Target, the DUF2255 family protein from Gammaproteobacteria bacterium: MGGRAGGARRGTVSRVPDDWGFSDAVDTVQLETGADAYSVNVWGVAVGPHFYVASSRGGGSRWAQHIVQTPVVRLRIDDAVYPLRASRVEDEAELATVTAAYVRKYEVEQGENFVTTAWVFRLDAREGS

Starting binder, a 63-residue minibinder: DDLPDIELWVMLGVFKKIAPELYERFRNGEINSAIVPWVRDGRRYYIHFYRRDGLIEYRIIRA

Co-folded model of the target and the binder:
């Protein structure tokens, strides 16, 4: 039951893994962006050693604009909090792979439309962490 | 303040689960506005999904 205190608002800061496969069982995660720790409930997928999130409105979301200004983010999965750095994925092959992961995890039938308007961010361990 | 921010796709997932036939008609463009009931933490809401300038948006309405 160690999550009650750690699950209040902040959770326990955890070591950044190099395999996010455990996240497949978690439907919705939280991403904190910007200086004021703005928090949004988002979908997310594990692909290879990386975790990905996406803004369905591309640059039209507040949290995506926070990342443009400063790519420092915190990812919450259940009671664990991971300090990460976001970068926008623009490589077509990587986008296609991430799209397939979203379709698989969330049973989305709209693969191509899913990525053409969204901004996809890869979340990686911060340098020196 | 009183509700967390929720990314559109998460809310569309809720829409699909609650009203799959209505969701399909909205998703494929047969309708451009839909209101679905939503219960969170014991409270009743309505979610209004709509298209504006070709983009899907939603807003939460307290019941």
């Amino acid at each position: 039951m160690g999550g009650r205190a750690g699950g209040a608002r902040r959770g326990t800061v955890s070591r950044v893994p190099d395999d996010w496969g455990f996240s497949d069982a978690v439907d919705t995660v939280q991403l904190e962006t910007g200086a004021d720790a703005y928090s949004v409930n988002v979908w997310g997928v594990a692909v290879g050693p990386h975790f990905y999130v996406a803004s369905s409105r591309g640059g039209g979301s507040r949290w995506a604009q926070h990342i443009v200004q400063t790519p420092v983010v915190r990812l919450r999965i259940d009671d664990a909090v991971y300090p990460l750095r976001a970068s926008r994925v623009e490589d077509e092959a990587e986008l296609a792979t991430v799209t397939a992961a979203y379709v698989r995890k969330y049973e989305v039938e709209q693969g191509e439309n899913f990525v053409t308007t969204a901004w996809v961010f890869r979340l990686d361990a911060r340098e020196g962490s | 303040d009183d509700l967390p921010d929720i990314e559109l796709w998460v809310m569309l997932g809720v829409f699909k689960k609650i009203a799959p036939e209505l969701y399909e008609r909205f998703r494929n463009g047969e309708i451009n506005s839909a209101i679905v009931p939503w219960v969170r933490d014991g409270r009743r809401y309505y979610i209004h999904f709509y298209r504006r300038d070709g983009l899907i948006e939603y807003r939460i309405i307290r019941a």

All structures, contacts and rankings described here are computed predictions; none has been measured in a laboratory.

The binding site on the target combines several surfaces. Its strands contribute Q30, Y38, S39, V40, N41, V42, A54 and S55. Its helices contribute W63, Y102, Y106, N113, F114 and T117, and the loops around them add D27, T28, W43, S56, R57, E107, V108, E109 and A118. The site is therefore mixed: aromatic and aliphatic patches lie beside polar groups, with acidic residues towards one side.

The starting binder meets this site mainly through a loop near its N-terminus and the helix that follows. In the loop, D5 hydrogen-bonds to the target's Y38, rests against Y38 and V40, and pairs with N41 through its backbone. E7 also pairs with N41 through its backbone, while its side chain hydrogen-bonds to S56 and lies against V42 and W63. On helix 1, W9 sits among W43, A54, S56, F114 and A118, V10 contacts V42 and W43, and K16 hydrogen-bonds to the backbone of E107.

Each mutant below is built on the working design, meaning the best design up to that point, and is compared with it.

### Mutant 1: E7D

The mutation shortens an acidic side chain in the binder's N-terminal loop. In the starting design, E7 hydrogen-bonds to the side chain and backbone of the target's S56, touches V42 and W63, and pairs with N41 through its backbone.

The mutant ranks higher, and E7D is carried into the working design. D7 keeps the hydrogen bonds to S56, the backbone pairing with N41 and the contact with V42, but gives up W63. Elsewhere, the binder's W9 now reaches the target's V115, while its E24 comes near E109, a like charge. A plausible reading is that the shorter acid suits this position because it keeps both its charge and its polar contacts.

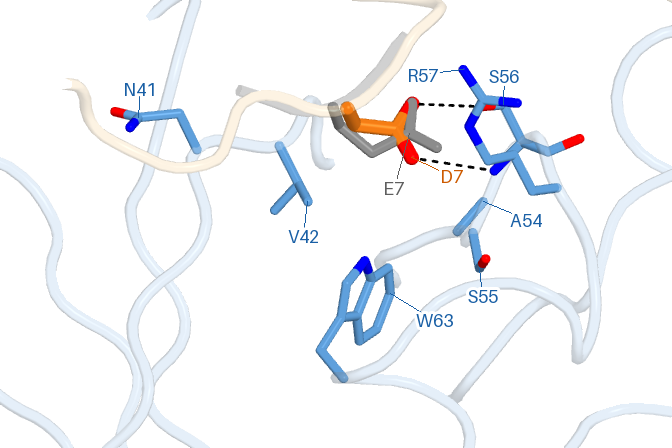
E7D in close-up, with the old side chain in gray, the new one in orange, and target residues including N41, V42, S56 and W63 in blue. The close-ups each come from a single predicted structure, whose polar contacts are dashed; only those that persist from model to model count as bonds in the text.

### Mutant 2: D5Q, K16E and E57I

D5, in the loop, hydrogen-bonds to the target's Y38, lies against Y38 and V40, and engages N41 through its backbone. K16, on helix 1, hydrogen-bonds to the backbone of E107. E57, on strand 3, has no steady target contact. The mutations replace an acid with a neutral amide, reverse a charge, and exchange an acid for an aliphatic residue.

This mutant ranks far lower, and the working design stays as it is. The model gives no dependable placement for any of the new side chains, so their contacts cannot be read. K16E does put a negative charge near the target's acidic E107, which may contribute, but the mutations are not separated here.

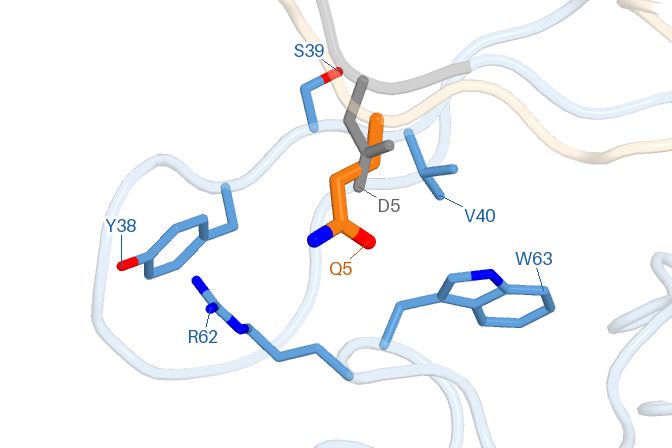
D5Q in close-up, near the target's Y38, S39, V40, R62 and W63.

### Mutant 3: D5L

Here the loop residue D5 changes alone, from a charged side chain to an aliphatic one. D5 hydrogen-bonds to the target's Y38, contacts Y38 and V40, and holds N41 through backbone hydrogen bonds.

Predicted affinity falls by a large margin, so D5 is retained. L5 still lies against Y38 and V40 and still pairs backbone to backbone with N41. The hydrogen bond to Y38 is gone, as is the further bond from the binder's backbone to N41. Since leucine's side chain cannot hydrogen-bond, the likely cost is the lost polar contact with Y38.

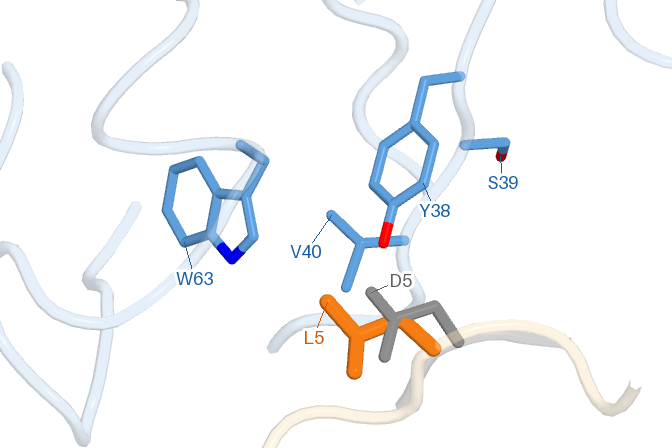
D5L in close-up, beside the target's Y38, S39, V40 and W63.

### Mutant 4: D5L, V10L and E57D

D5L returns with two other mutations. D5 has the Y38, V40 and N41 contacts already described. V10, on helix 1, touches the target's T28, V42 and W43 in the working design. E57, on strand 3, makes no steady contact, and E57D shortens it while keeping its charge.

The combination is predicted to destabilize the complex strongly, and it is set aside. None of the three new residues is placed with confidence. D5L alone already ranks far lower, so it may account for much of the result; what V10L and E57D add remains unknown.

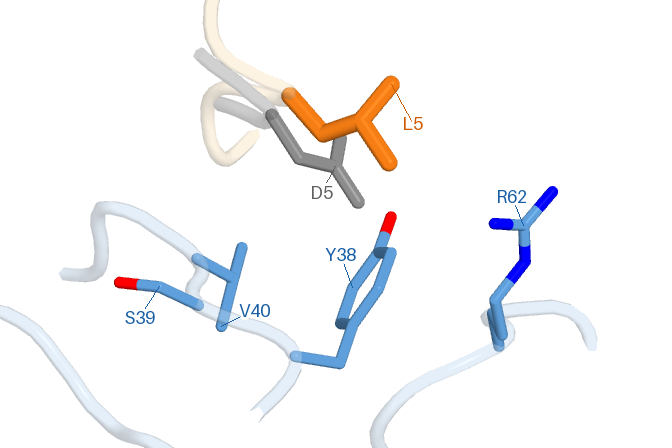
D5L laid onto the earlier design's pose, near the target's Y38, S39, V40 and R62.

### Mutant 5: D7E, L8K and R27A

D7 hydrogen-bonds to the target's S56, contacts V42, and pairs with N41 through its backbone; D7E restores the longer acid of the starting design. L8, at the start of helix 1, only grazes S56. R27, on helix 2, forms salt bridges with the target's E109 and E112, and alanine removes its charge.

This mutant ranks far worse, leaving the working design unchanged. E7 keeps the contacts of D7 and also rests against S56, as does K8. A27 has no steady contact, and W9 loses V115. The binder's E57 gains a salt bridge with the target's R57, which does not offset the decline. Losing R27's positive charge opposite two acids is a reasonable suspect, though the mutations were not tested apart.

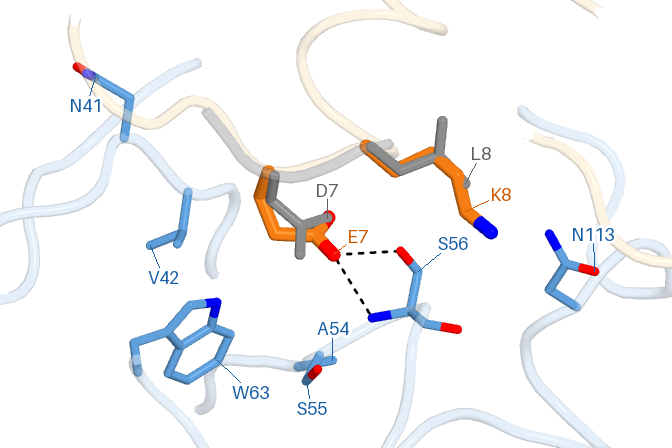
D7E and L8K in close-up, with target residues including N41, V42, S56 and W63.

### Mutant 6: D5T, I6Q and R27K

D5 contacts Y38, V40 and N41 as before. Its neighbor I6 lies against the target's N41, and R27 bridges E109 and E112. The mutations give a small polar side chain, a longer polar one, and a different positively charged one.

Predicted affinity drops sharply, and none of these mutations is kept. T5 preserves the hydrogen bond to Y38, the contact with V40 and the backbone-to-backbone pairing with N41, but loses the additional backbone hydrogen bond to N41. Q6 gains a hydrogen bond to N41. K27 merely brushes E109, without the salt bridges, and W9 again loses V115. The loss of aspartate's charge and of arginine's salt bridges may both matter, but this mutant cannot rank them.

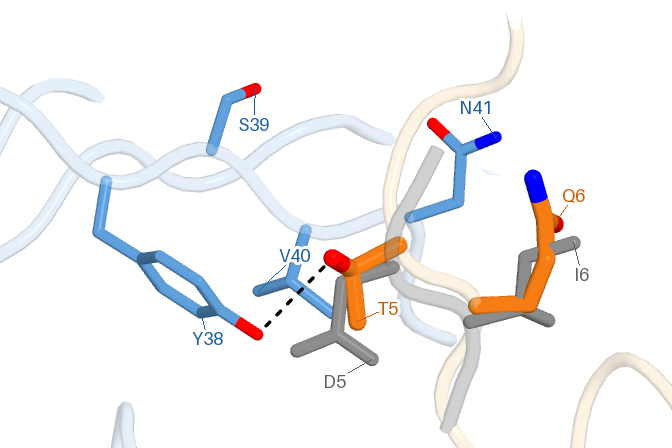
D5T and I6Q in close-up, around the target's Y38, S39, V40 and N41.

### Mutant 7: D5E, L8R and Y58H

D5E lengthens the acid that meets Y38, V40 and N41. L8R places a long, positively charged side chain where leucine grazes S56. Y58, on strand 3, lightly touches the target's R57 and becomes histidine.

The mutant ranks lower, and the working design stands. E5 reproduces every listed contact of D5. R8 hydrogen-bonds to the backbone of S56 and lies against it, while H58 still only skims R57. New salt bridges also appear, from the binder's K16 to the target's E107 and from E57 to R57. W9's contact with V115 disappears, as does the closeness of E24 to E109. On balance, the contacts do not explain the decline.

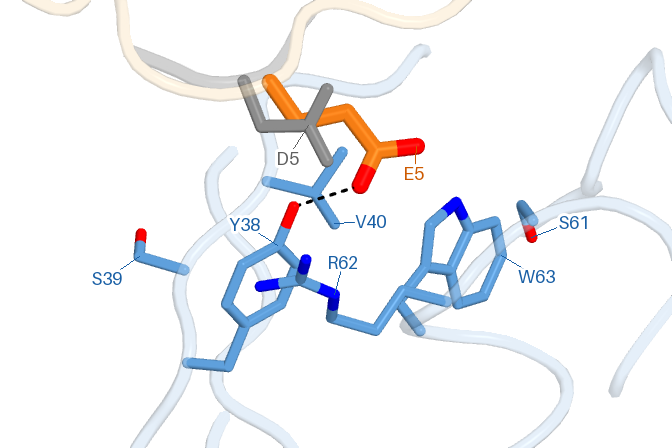
D5E in close-up, with the target's Y38, S39, V40, S61, R62 and W63.

### Mutant 8: V10E, D41N and E57A

V10, on helix 1, lies against the target's T28, V42 and W43; V10E puts a charged side chain there. D41, in a loop, and E57, on strand 3, have no steady target contacts in the working design. Their mutations remove a negative charge from each position.

This mutant is predicted to impair binding severely, and it is not adopted. No reliable position emerges for any new side chain. A charged group facing V42 and W43 is a plausible source of trouble, since those target residues offer largely nonpolar surface, but the effect of V10E is not isolated.

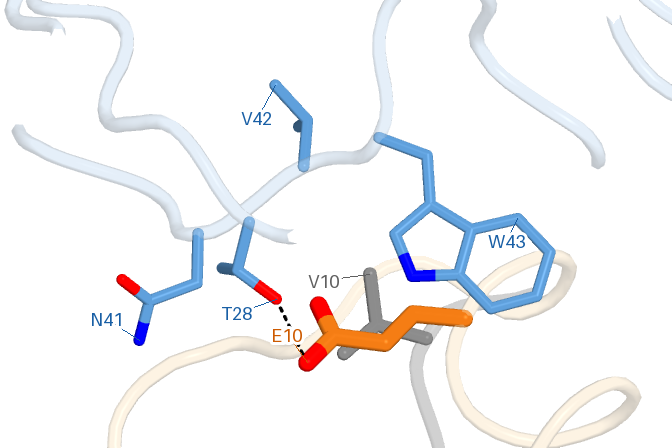
V10E in close-up, beside the target's T28, N41, V42 and W43.

### Mutant 9: D41N

This mutation stands alone, turning the loop residue D41 into its neutral amide. D41 has no steady contact with the target.

The mutant ranks about level with the working design, which keeps its aspartate. N41 of the binder likewise finds no steady partner. Elsewhere, W9 loses its contact with the target's V115, and E24 no longer sits close to E109. The near-unchanged rank fits a position that takes little direct part in the interface.

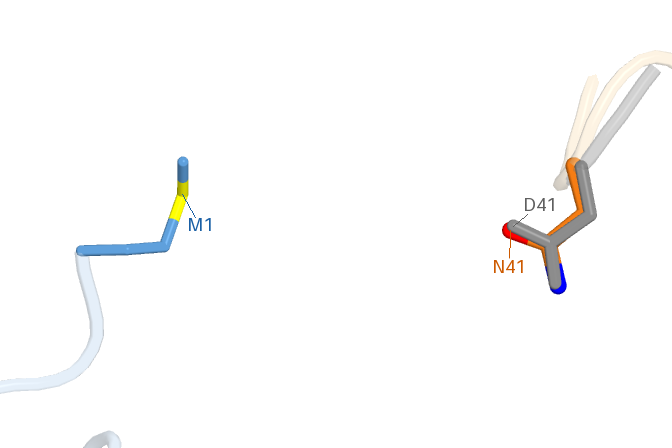
D41N in close-up, with the target's M1 nearby.

### Mutant 10: L8V, K16R and N28R

L8 grazes the target's S56 at the start of helix 1, and valine trims it. K16, further along the helix, hydrogen-bonds to the backbone of E107; arginine retains the positive charge. N28, on helix 2, has no steady target contact and becomes a positively charged arginine.

The mutant ranks better, and all three mutations enter the working design. V8 lightly meets S56 and R57. R16 hydrogen-bonds to the backbone of both Y106 and E107, while R28 has no steady contact. W9 loses V115 here too. Arginine's larger polar group may help R16 reach both neighbors, but the gain belongs to the set as tested.

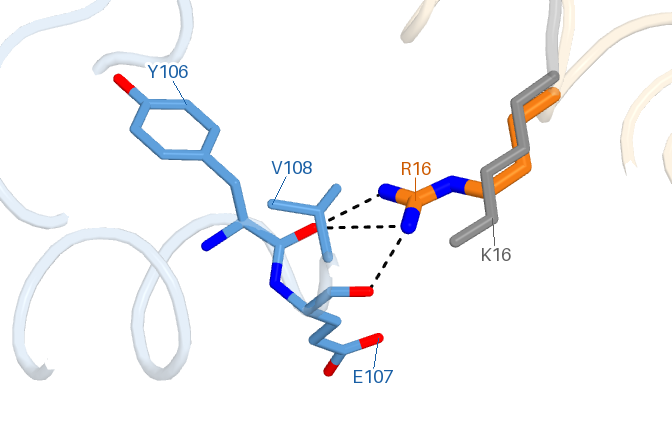
K16R in close-up, against the target's Y106, E107 and V108.

### Mutant 11: P4Q, I18L and I56P

P4, in the N-terminal loop, only just meets the target's N41, and glutamine gives it a polar side chain. I18, on helix 1, and I56, on strand 3, have no steady target contacts. One is exchanged for another aliphatic residue, the other for proline.

The complex is predicted to be more stable, and the working design takes up all three mutations. Q4 now hydrogen-bonds to N41. L18 and P56 still make no steady contact, but the binder's neighboring E57 forms a salt bridge with the target's R57. The added polar contacts are consistent with the improvement, although it cannot be assigned to any one mutation.

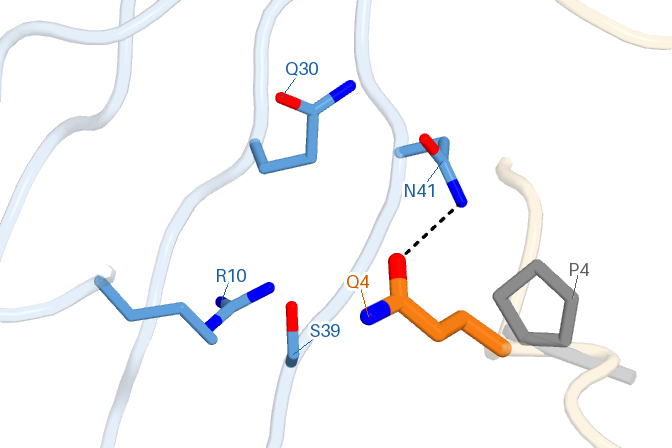
P4Q in close-up, near the target's R10, Q30, S39 and N41.

### Mutant 12: E57V

E57, on strand 3, now holds a salt bridge with the target's R57. Valine replaces this acid with an uncharged aliphatic side chain and is the only mutation.

The mutant ranks worse, and E57 is retained. V57 has no steady target contact. As valine cannot pair with a positive charge, the lost salt bridge is the likely reason.

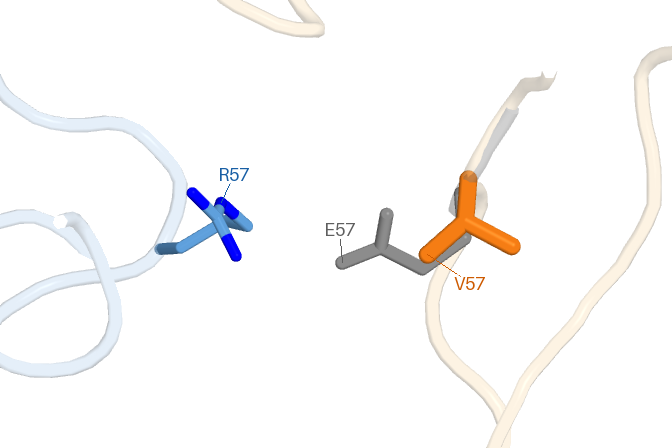
E57V in close-up, facing the target's R57.

### Mutant 13: V14I

V14 lies on helix 1 without a steady target contact. The mutation adds a little aliphatic bulk.

Predicted affinity is essentially unchanged, and valine stays in the working design. I14 does not contact the target steadily either. The one listed change is at Q4, whose hydrogen bond moves from the target's N41 to S39, with no clear effect on rank.

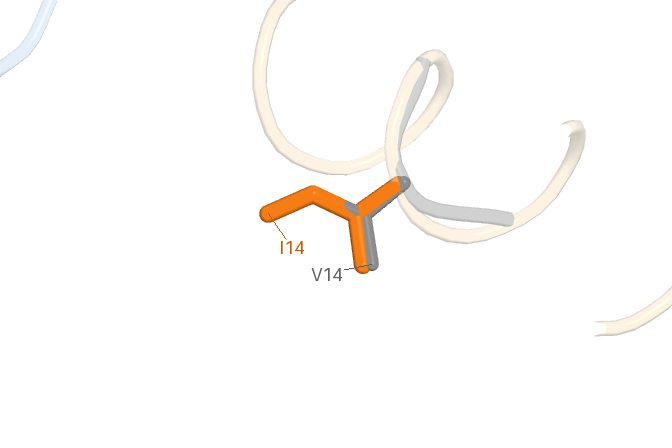
V14I in close-up, with no target residue near enough to be drawn.

### Mutant 14: Y50F

Y50, on strand 2, makes no steady target contact. Phenylalanine keeps the aromatic ring but removes the hydroxyl group.

The mutant ranks about the same as the working design, where tyrosine remains. F50 is equally without a steady target contact, so the contacts suggest no direct role for the hydroxyl in binding.

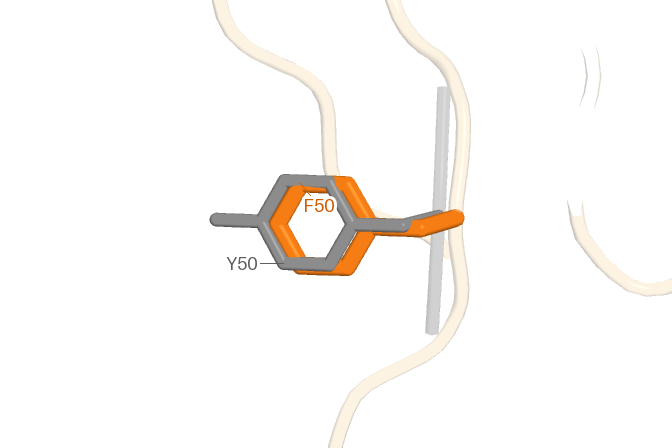
Y50F in close-up, a position with no target residue close by.

### Mutant 15: V10I

V10, on helix 1, contacts the target's T28, V42 and W43. Isoleucine is a similar aliphatic residue, slightly larger, and it is introduced alone.

The mutant ranks far lower, so V10 is kept. I10 still meets V42 and W43 but exchanges T28 for N41. Further along the helix, R16 loses its hydrogen bond to the backbone of Y106, and K17 loses a salt bridge with the target's D27. The likely reason is that this spot has little room for extra bulk.

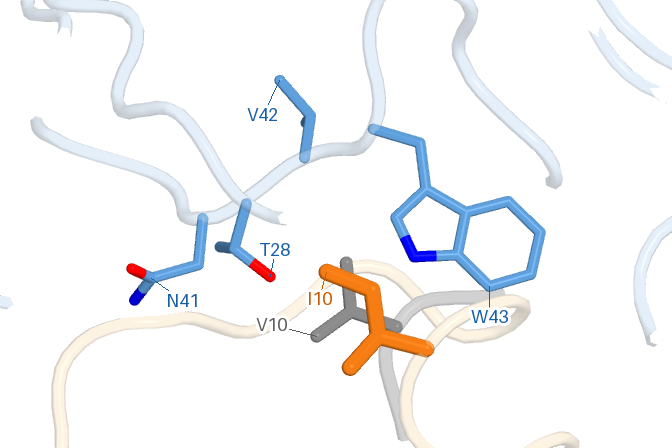
V10I in close-up, among the target's T28, N41, V42 and W43.

### Mutant 16: V14I, D41N and Y50F

These three mutations, each already seen alone, are now combined. V14, D41 and Y50 lie on helix 1, in a loop and on strand 2, respectively, and none has a steady target contact.

Together they leave the predicted rank about where it was, and the working design does not change. None of the replacements gains a steady contact. This agrees with the single mutants and suggests no strong combined effect.

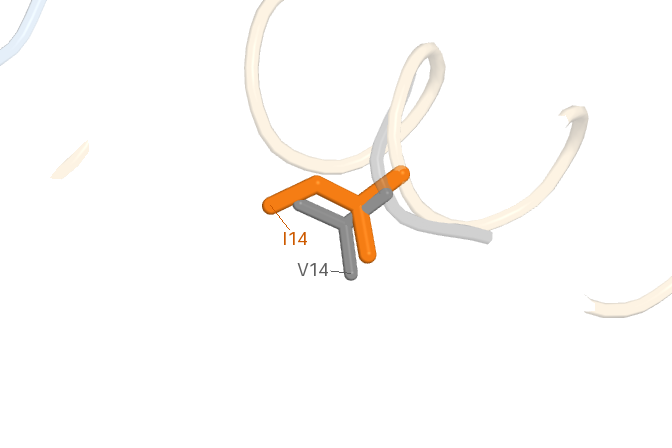
V14I in close-up within the combined mutant, with no target residue close enough to show.

### Mutant 17: D5Q, V10L and L55F

D5 anchors the loop at Y38, V40 and N41, and V10 touches T28, V42 and W43. L55, on strand 3, lies against the target's T117. The mutations neutralize an acid, reshape an aliphatic side chain, and replace another with a larger aromatic one.

This mutant is predicted to destabilize the complex by a wide margin, and it is not carried forward. The new residues have no trustworthy placement. Losing the charge at D5 is a likely contributor, while the separate effects of V10L and L55F stay unresolved.

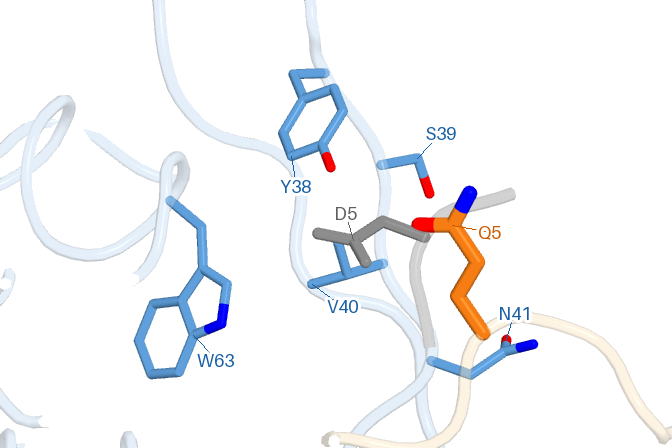
D5Q in close-up, with the target's Y38, S39, V40, N41 and W63.

### Mutant 18: W9L, V10G and L12Y

W9, on helix 1, sits against the target's W43, A54, S56, Y102, F114 and A118. Its neighbor V10 contacts T28, V42 and W43, whereas L12 has no steady contact. The mutations replace the tryptophan with a smaller aliphatic residue, strip V10 of its side chain, and introduce an aromatic residue at position 12.

The mutant ranks far lower, and the working design is retained. The model cannot place the new residues with confidence. Loss of the broad aromatic surface at W9 may be a major part of this, but V10G and L12Y change at the same time.

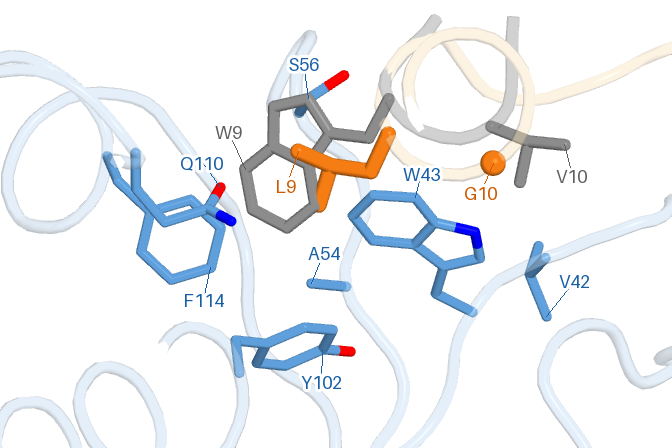
W9L and V10G in close-up, near target residues including V42, W43, Y102 and F114.

### The final design

The best design overall is the one reached with P4Q, I18L and I56P. Relative to the start, it also carries E7D, L8V, K16R and N28R, and it ranks far better.

Final binder: DDLQDIDVWVMLGVFRKLAPELYERFRRGEINSAIVPWVRDGRRYYIHFYRRDGLPEYRIIRA

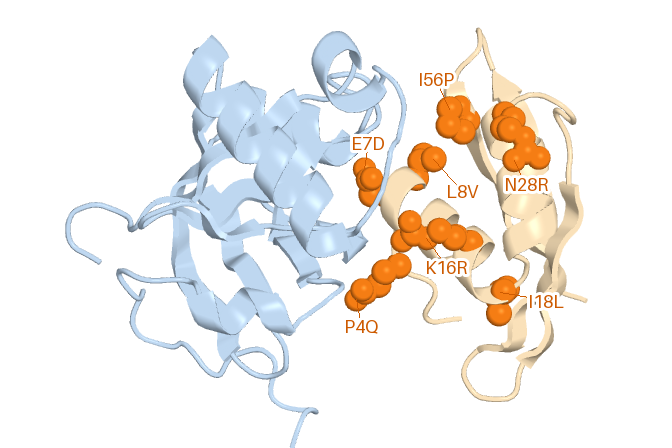
The whole final complex, with the target in pale blue, the binder in pale orange, and the side chains that differ from the start as orange spheres.

### What this target wants from a binder

The predictions favor a polar, acidic N-terminal loop leading into a helix with a nonpolar face. At position 5, aspartate is the preferred residue: leucine alone ranks far lower, and every mutant with glutamine, threonine or glutamate there also ranks lower, though always alongside other mutations. Contacts alone do not settle the matter, since glutamate keeps them all. At position 7, a short acid that hydrogen-bonds to the target's S56 ranks above the longer one. Glutamine at position 4 adds a polar contact with N41, but its own contribution is not isolated.

On the helix, W9 fills the target's aromatic and small-residue patch around W43, Y102 and F114. The prediction for replacing it comes only from a combined mutant, so its importance is likely rather than shown. V10 is more exacting: even isoleucine alone ranks far lower, and mutants with leucine, glutamate or glycine fare badly in combinations. A compact aliphatic side chain appears to be what suits T28, V42 and W43.

Charge should complement the target. Position 16 favors a positive side chain near E107, with arginine part of a better-ranking set, and K17 pairs with D27 in the final model. E57 is worth keeping once it faces the target's R57, as its replacement by valine shows. R27 may help through E109 and E112, but its changes were never tested alone, and those salt bridges are not among the final design's listed contacts.

The predictions therefore advise against removing the acid at position 5, enlarging V10, or giving up the salt bridge at E57. Positions 14, 41 and 50 tolerate the conservative changes tried, with little predicted gain.